Substitutions in a minibinder against a Yersinia lipocalin-like protein

The starting design is an 81-residue minibinder that lays a long strand across its target, a lipocalin-like domain-containing protein from Yersinia. All structures and binding outcomes here come from computation, and none has been measured.

Target: MLQDGSVSFPMGEKVSGRIHYKKNGTMAAQLYTTERRDFASLDWLEGSDAEMKSAFESALCYFGRYQINEEKQSITHIVEGGLFPNWVGTQMVRYYEFEKDRLILRTPTMPMNNIGQVGVLIWAKIF

Starting design: GEEDEEVELTPLLFFFPPVDEEKKTISEATLESIRRILKRHGFSEEFYEAVKSWLIRQLKKEKPGDVSPPPPFPLNKKFLQ

Here is the predicted structure of the unmutated complex.
Amino acid sequence: MLQDGSVSFPMGEKVSGRIHYKKNGTMAAQLYTTERRDFASLDWLEGSDAEMKSAFESALCYFGRYQINEEKQSITHIVEGGLFPNWVGTQMVRYYEFEKDRLILRTPTMPMNNIGQVGVLIWAKIF
Amino acid sequence: GEEDEEVELTPLLFFFPPVDEEKKTISEATLESIRRILKRHGFSEEFYEAVKSWLIRQLKKEKPGDVSPPPPFPLNKKFLQ
Repeated sequence: MLQDGSVSFPMGEKVSGRIHYKKNGTMAAQLYTTERRDFASLDWLEGSDAEMKSAFESALCYFGRYQINEEKQSITHIVEGGLFPNWVGTQMVRYYEFEKDRLILRTPTMPMNNIGQVGVLIWAKIF
Repeated sequence: GEEDEEVELTPLLFFFPPVDEEKKTISEATLESIRRILKRHGFSEEFYEAVKSWLIRQLKKEKPGDVSPPPPFPLNKKFLQ
């Protein structure tokens, strides 16, 4: 499902992924649409333009460092590498909350096509 | 790695517009959509109420200086046309 009223799912409603925050101050995040098609070739460098574009559009991943601001209840991701090169060297603020066994992350309000958007990402709690 | 096993998930990712950034609120229609989404993903009503309360509180506390400066996450292309 791509939309439910004013709520949208830019990567589809079914995604998979992981997020790690380590004591040494590093983090990594990966998200993939669950319905990604194989390339026709087993050689990953032989994908068609359409296959490569689809693979790129169905993945979101980066790694770097993080800093916590407990007063704001925010985690700032400091991107060192990732799928979209324009993110390298940027900072991404995420407001956080823990609820039962979940980590809930929220983006700041982001301008998109002159309409503000807030993203919400709910992960299972770290055990 | 012991630290690598902290999170393995089927995450839920969704986006919504706030109704009025100056009033810092979420419309009742948007809240009902979020409630339906959480319910079909197996979350309790109690969890929905906690998320709702948190989202409203955080919207009221949000400062203009907090940014996510890379381009927006991929959105449904019909919202970007």

The binder's strand pairs with the target backbone at Val118, Val120 and Ile122. Its first helix lies by target Asp4, Val7 and Glu13, and its second covers the area around target Ile104 and Arg106. Each round changes the baseline, the best design so far.

Round 1. Binder Thr10 to Glu leaves predicted binding about the same. This strand position only grazes target Val15, and glutamate adds just a glancing approach to Ser16, with no partner for its charge. The baseline stays.

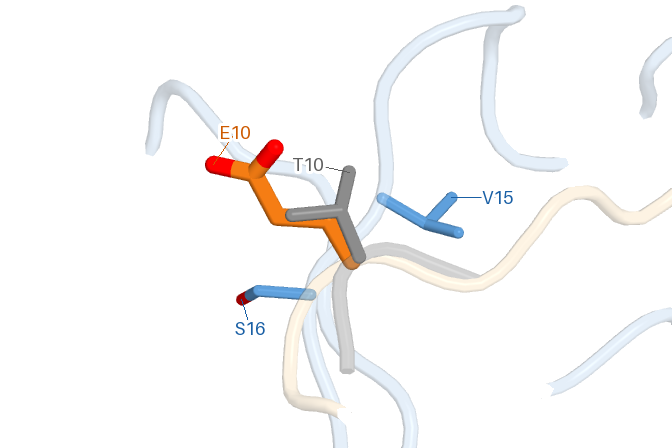
Thr10 to Glu near target Val15 and Ser16, with the old side chain gray, the new one orange and target residues blue. Throughout, dashed lines are the polar contacts of just the one model drawn; a bond that most other predictions lack is treated as absent in the text.

Round 2. Binder Ser44 to His has little effect on computed binding. The loop serine brushes target Lys100, while histidine makes no lasting contact. Little seems to depend on this peripheral position, and serine is kept.

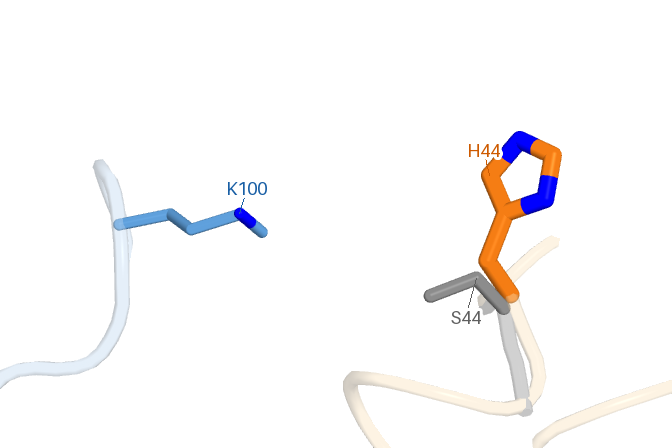
Ser44 to His, shown with target Lys100.

Round 3. With binder Glu6 to Asn and Leu13 to Asp, predicted affinity decreases. The pose shifts, and strand residue 6 leaves the fringe of target Lys125 to Phe127 for Lys22 and Lys23. Leu13 had rested against target Met11 and Leu121, whereas aspartate lies on Ile122 and bonds to its backbone. A charge on this hydrophobic surface is a plausible cost, but neither substitution is tested alone. Both are dropped.

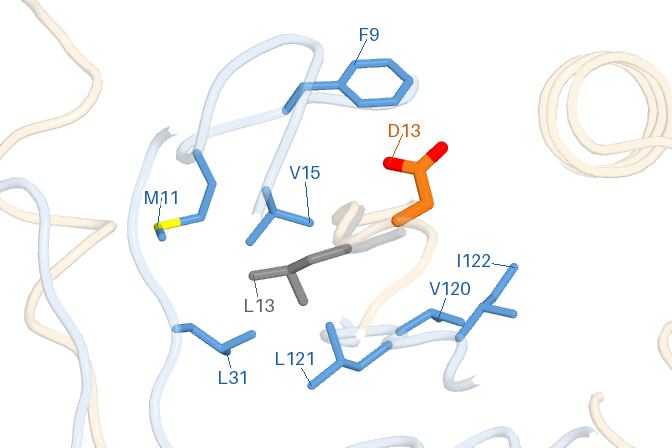
Leu13 to Asp among target Met11, Leu121 and Ile122.

Round 4. With binder Glu21 to Val and Leu80 to Phe, predicted affinity increases. Neither loop position held the target before. Val21 now nestles against target Pro111, Asn114 and Ile115, with a backbone hydrogen bond to Asn114, and Phe80 reaches Met112 and Gln117. Both plausibly cover exposed nonpolar surface.

The strand also slips by about one residue, so binder Phe14 takes over target Met11 and Leu121 from Leu13, and binder Val7 pairs with target Tyr21. The gain cannot be assigned to either substitution alone. The pair enters the baseline.

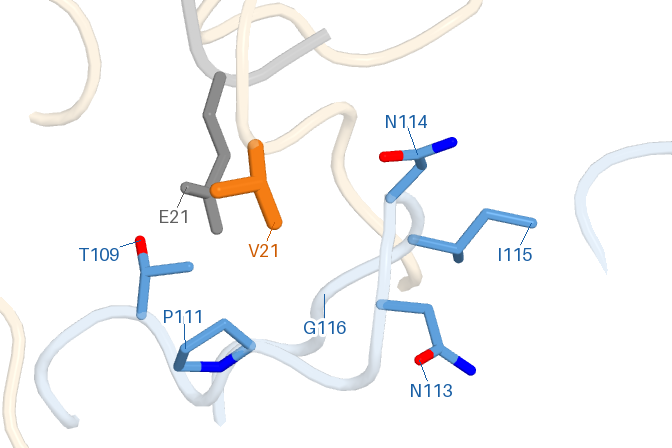
Glu21 to Val beside target Pro111, Asn114 and Ile115.

Round 5. Binder Trp54 to Phe performs much like the baseline in silico. The smaller ring on the second helix covers the same target residues, Tyr95, Tyr96, Glu97, Ile104 and Arg106, so the full indole appears unnecessary. Tryptophan stays.

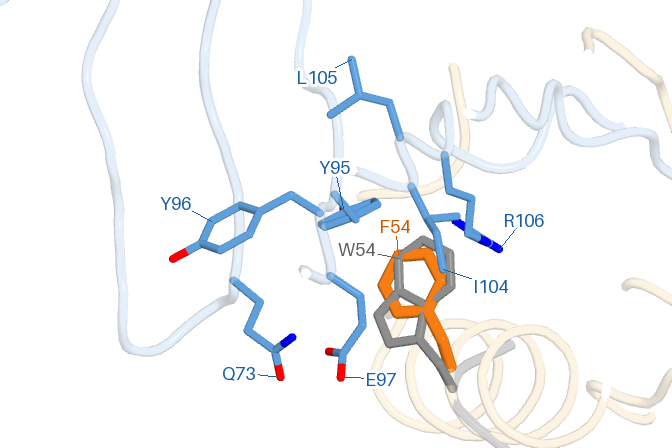
Trp54 to Phe against target Tyr95, Glu97, Ile104 and Arg106.

Round 6. Computed binding holds level with binder Pro71 to Ile. The loop proline skims target Trp87 and Met92, and isoleucine finds no stable partner. Binder residues 66 to 68 pick up contacts nearby, to no net benefit, and the baseline stands.

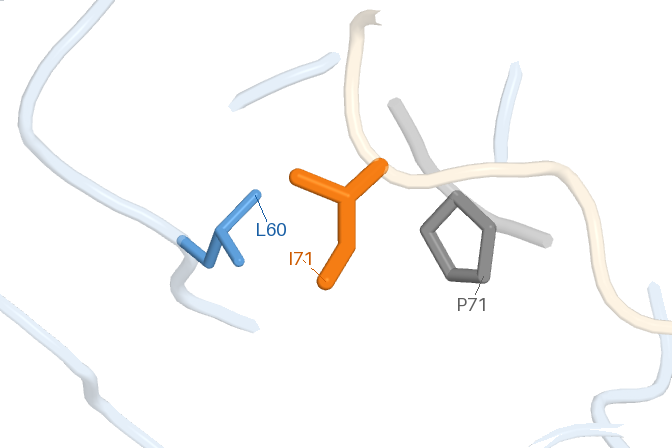
Pro71 to Ile with target Leu60, the old binder laid onto the new pose.

Round 7. Binder Glu62 to Ala is expected to hurt. This loop glutamate forms a salt bridge with target Arg106, lies against Pro108 and hydrogen bonds to both the side chain and backbone of Thr109. Alanine loses all of this. Binder Gln58 gains a hydrogen bond to Arg106, but apparently cannot stand in for the carboxylate. Glu62 is retained.

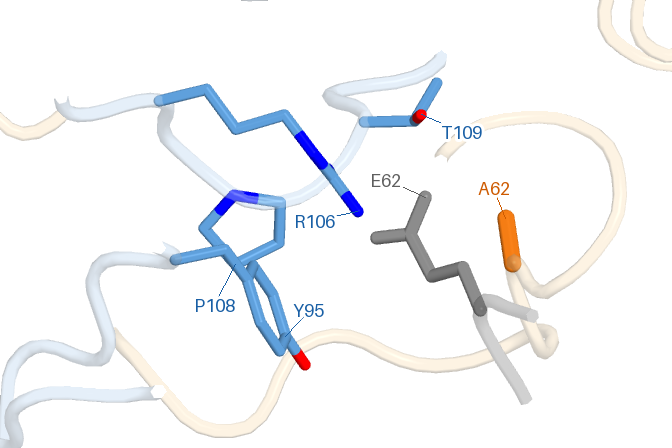
Glu62 to Ala near target Arg106, Pro108 and Thr109.

Round 8. Binder Leu9 to Phe with Phe79 to Leu brings no clear change in predicted affinity. On the strand, phenylalanine keeps leucine's backbone bond to target Ile19 and its place among Leu103, Trp123, Ala124 and Lys125. Loop residue 79 stays free of the target either way. The first site seems to accept either hydrophobic shape, and neither substitution is kept.

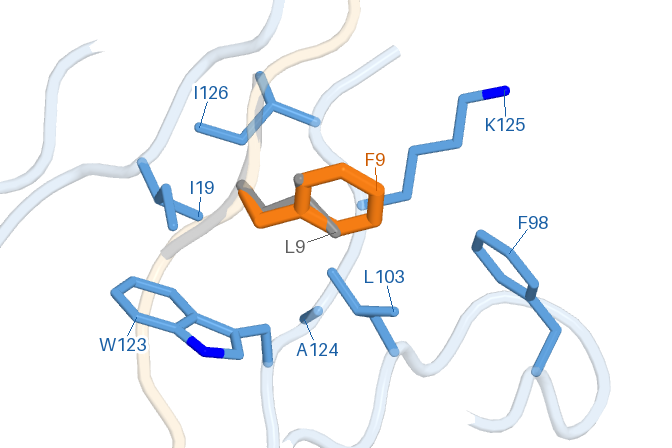
Leu9 to Phe among target Ile19, Leu103, Trp123 and Ala124.

Round 9. Computed binding goes up with binder Pro17 to Phe. Both residues bond to the backbone of target Val118 and touch Val118 and Val120, so the local partners do not explain the gain. Phenylalanine may cover the valines more fully, or removing proline may relax the strand. The first helix also regains contacts, from binder Thr30 to target Ser6 and from binder Arg36 and Ile37 to target Asp4. Phe17 joins the baseline.

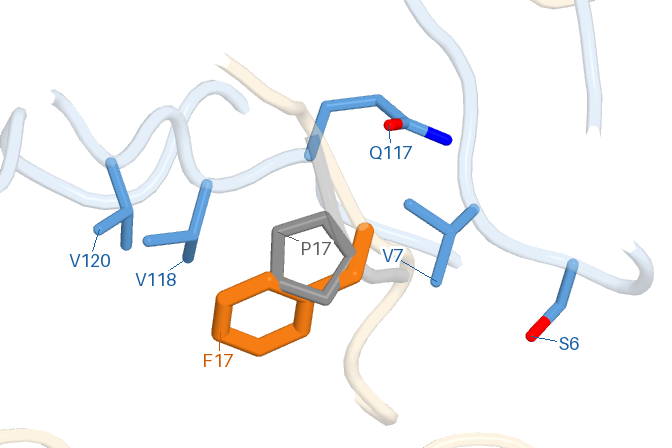
Pro17 to Phe beside target Val118 and Val120.

Round 10. Binder Phe17 to Ala with Pro18 to Leu leaves predicted binding roughly where it was. Ala17 keeps the backbone bond to target Val118 but gives up the packing against the valines. Pro18 touched only target Ser6, while leucine adds a backbone bond there and reaches Ile115 and Gln117. These effects may cancel, or position 17 may mainly benefit from not being proline. The baseline is unchanged.

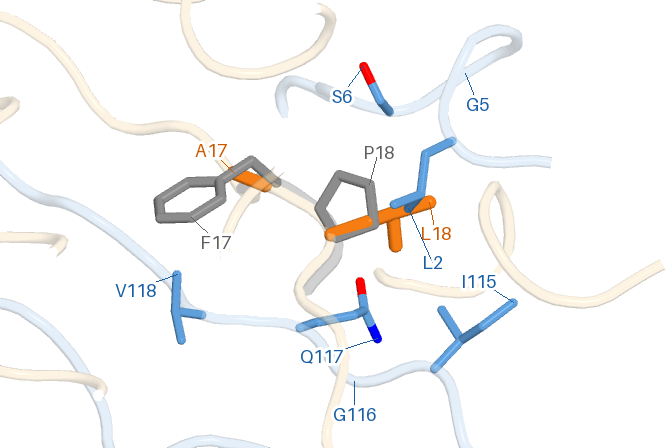
Phe17 to Ala and Pro18 to Leu near target Ser6, Ile115, Gln117 and Val118.

Round 11. Binder Phe79 to Leu, this time alone, is neutral in silico. In the current baseline this loop residue leans on target Pro10, and leucine does the same, suggesting that the contact needs no aromatic ring. Phe79 remains.

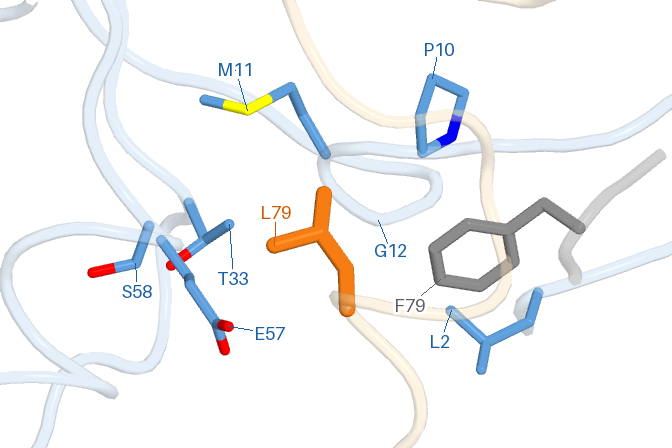
Phe79 to Leu near target Pro10, the old binder laid onto the new pose.

Round 12. Predicted affinity hardly moves with binder Trp54 to His and Pro72 to Ile. Of tryptophan's broad patch, the smaller, more polar histidine retains only target Glu97. In the loop, isoleucine settles against target Trp87 and Met92, where proline only grazed Leu60 and Trp87. One change may offset the other, or neither may matter much. Neither is carried forward.

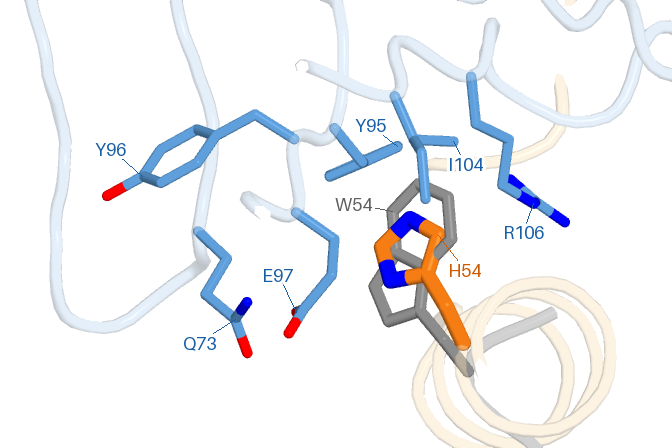
Trp54 to His with target Tyr95, Glu97, Ile104 and Arg106.

Round 13. Binder Ile34 to Leu and Arg36 to Phe together match the baseline in computed binding. On the first helix, leucine makes firmer contact with target Val7, while phenylalanine forfeits the salt bridge to target Asp4. That bridge seems dispensable, at least alongside the added packing. The baseline stays.

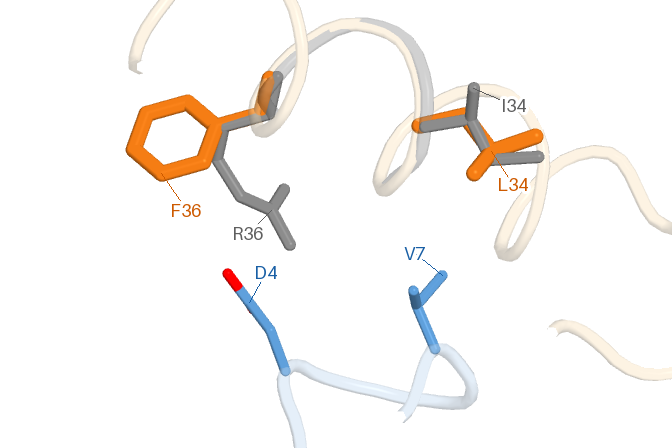
Ile34 to Leu and Arg36 to Phe beside target Asp4 and Val7.

Round 14. Binder Pro72 to Leu is expected neither to help nor to hurt. Leucine turns a glancing approach to target Trp87 into real contact. Since that earns nothing here, isoleucine at this loop position may also have contributed little in round 12. Proline is kept.

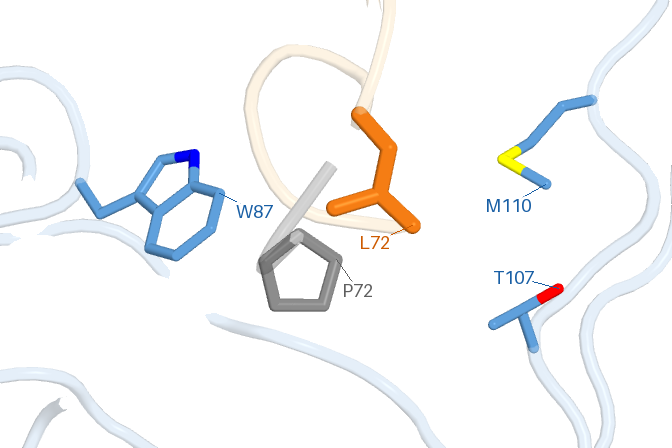
Pro72 to Leu near target Trp87, the old binder laid onto the new pose.

Round 15. With binder Glu6 to Gln and Phe14 to Asn, predicted binding is about as strong as before. Residue 6 touches target Lys22 with or without its charge. Phe14 fills a hydrophobic patch of target Met11, Val15, Leu31, Val120 and Leu121, whereas asparagine keeps only Leu121 and hydrogen bonds to the Val120 backbone. That bond may compensate, but the contacts do not readily explain why so much lost packing costs so little. The pair is not adopted.

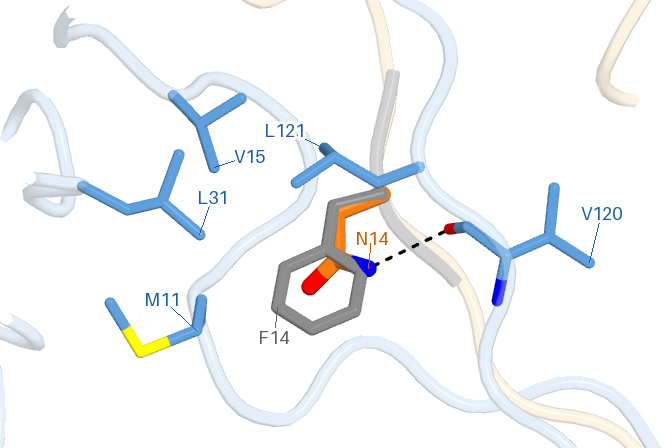
Phe14 to Asn among target Met11, Val15, Leu31, Val120 and Leu121.

Round 16. Binder Asp20 to Asn with Phe43 to Met produces no appreciable shift in predicted affinity. Strand residue 20 stays at the margin of target Asn114. In the loop, methionine rests on target Ile122 as phenylalanine did, so a flexible nonpolar chain appears to serve equally well. The baseline stands.

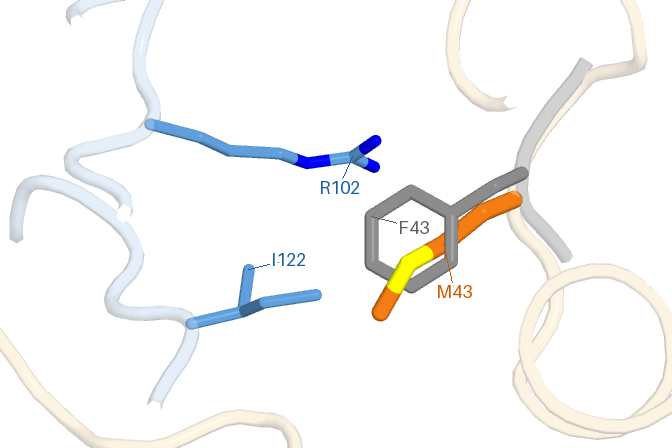
Phe43 to Met beside target Arg102 and Ile122.

Round 17. Computed binding is essentially unchanged by binder Leu13 to Ile. Isoleucine preserves the backbone bond and packing with target Ile122 and also reaches target Phe9. This fits a strand position that suits nonpolar side chains without being particular about their branching. Leu13 stays.

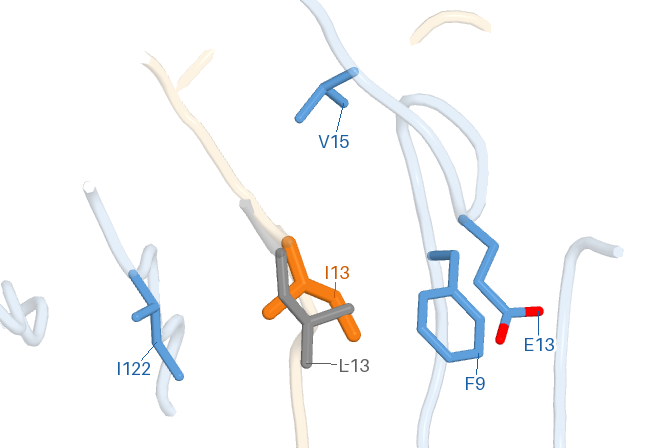
Leu13 to Ile near target Phe9 and Ile122.

Round 18. Binder Trp54 to Tyr with Pro69 to Tyr ties with the baseline in silico. Tyr54 keeps most of the tryptophan's footprint and adds hydrogen bonds to the backbone of target Tyr95 and Tyr96. In the loop, Tyr69 leans on target Thr90, which proline only brushed. The new polar bonds may merely replace bonds to water, and neither substitution is kept.

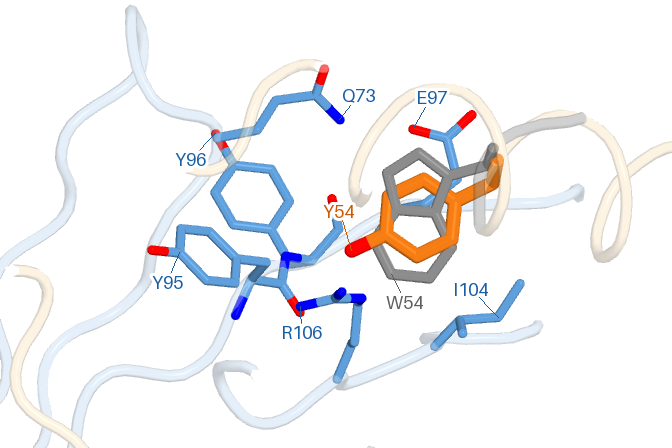
Trp54 to Tyr against target Tyr95, Tyr96, Ile104 and Arg106.

The best design is the one from round 9, carrying Pro17 to Phe, Glu21 to Val and Leu80 to Phe. Its predicted binding is far stronger than that of the starting design, and its interface is modelled with confidence.

Final design: GEEDEEVELTPLLFFFFPVDVEKKTISEATLESIRRILKRHGFSEEFYEAVKSWLIRQLKKEKPGDVSPPPPFPLNKKFFQ

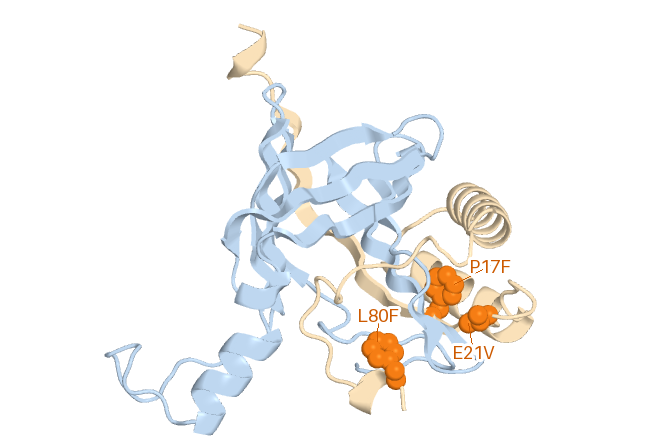
The final complex, with the target pale blue, the binder pale orange and side chains that differ from the start as orange spheres.

Against this target, the predictions favor a long binder strand that pairs with the backbone at target Ile19, Tyr21, Val118, Val120, Ile122 and Ala124. Nonpolar side chains suit it, such as leucine or phenylalanine at binder position 9, leucine or isoleucine at 13, and phenylalanine in preference to proline at 17. They also favor binder Val21 by target Pro111 and Ile115 together with Phe80 by target Gln117, a combination tested only as a pair. The clearest polar need is binder Glu62, whose carboxylate engages target Arg106 and Thr109. Binder position 54 accepts several aromatic rings over target Ile104 and Arg106, and position 43 takes phenylalanine or methionine against target Ile122.

The predictions argue against trimming Glu62 to alanine and, less certainly, against aspartate at binder position 13. Larger side chains at binder loop positions 69, 71 and 72 bring no computed advantage, even when they add contacts.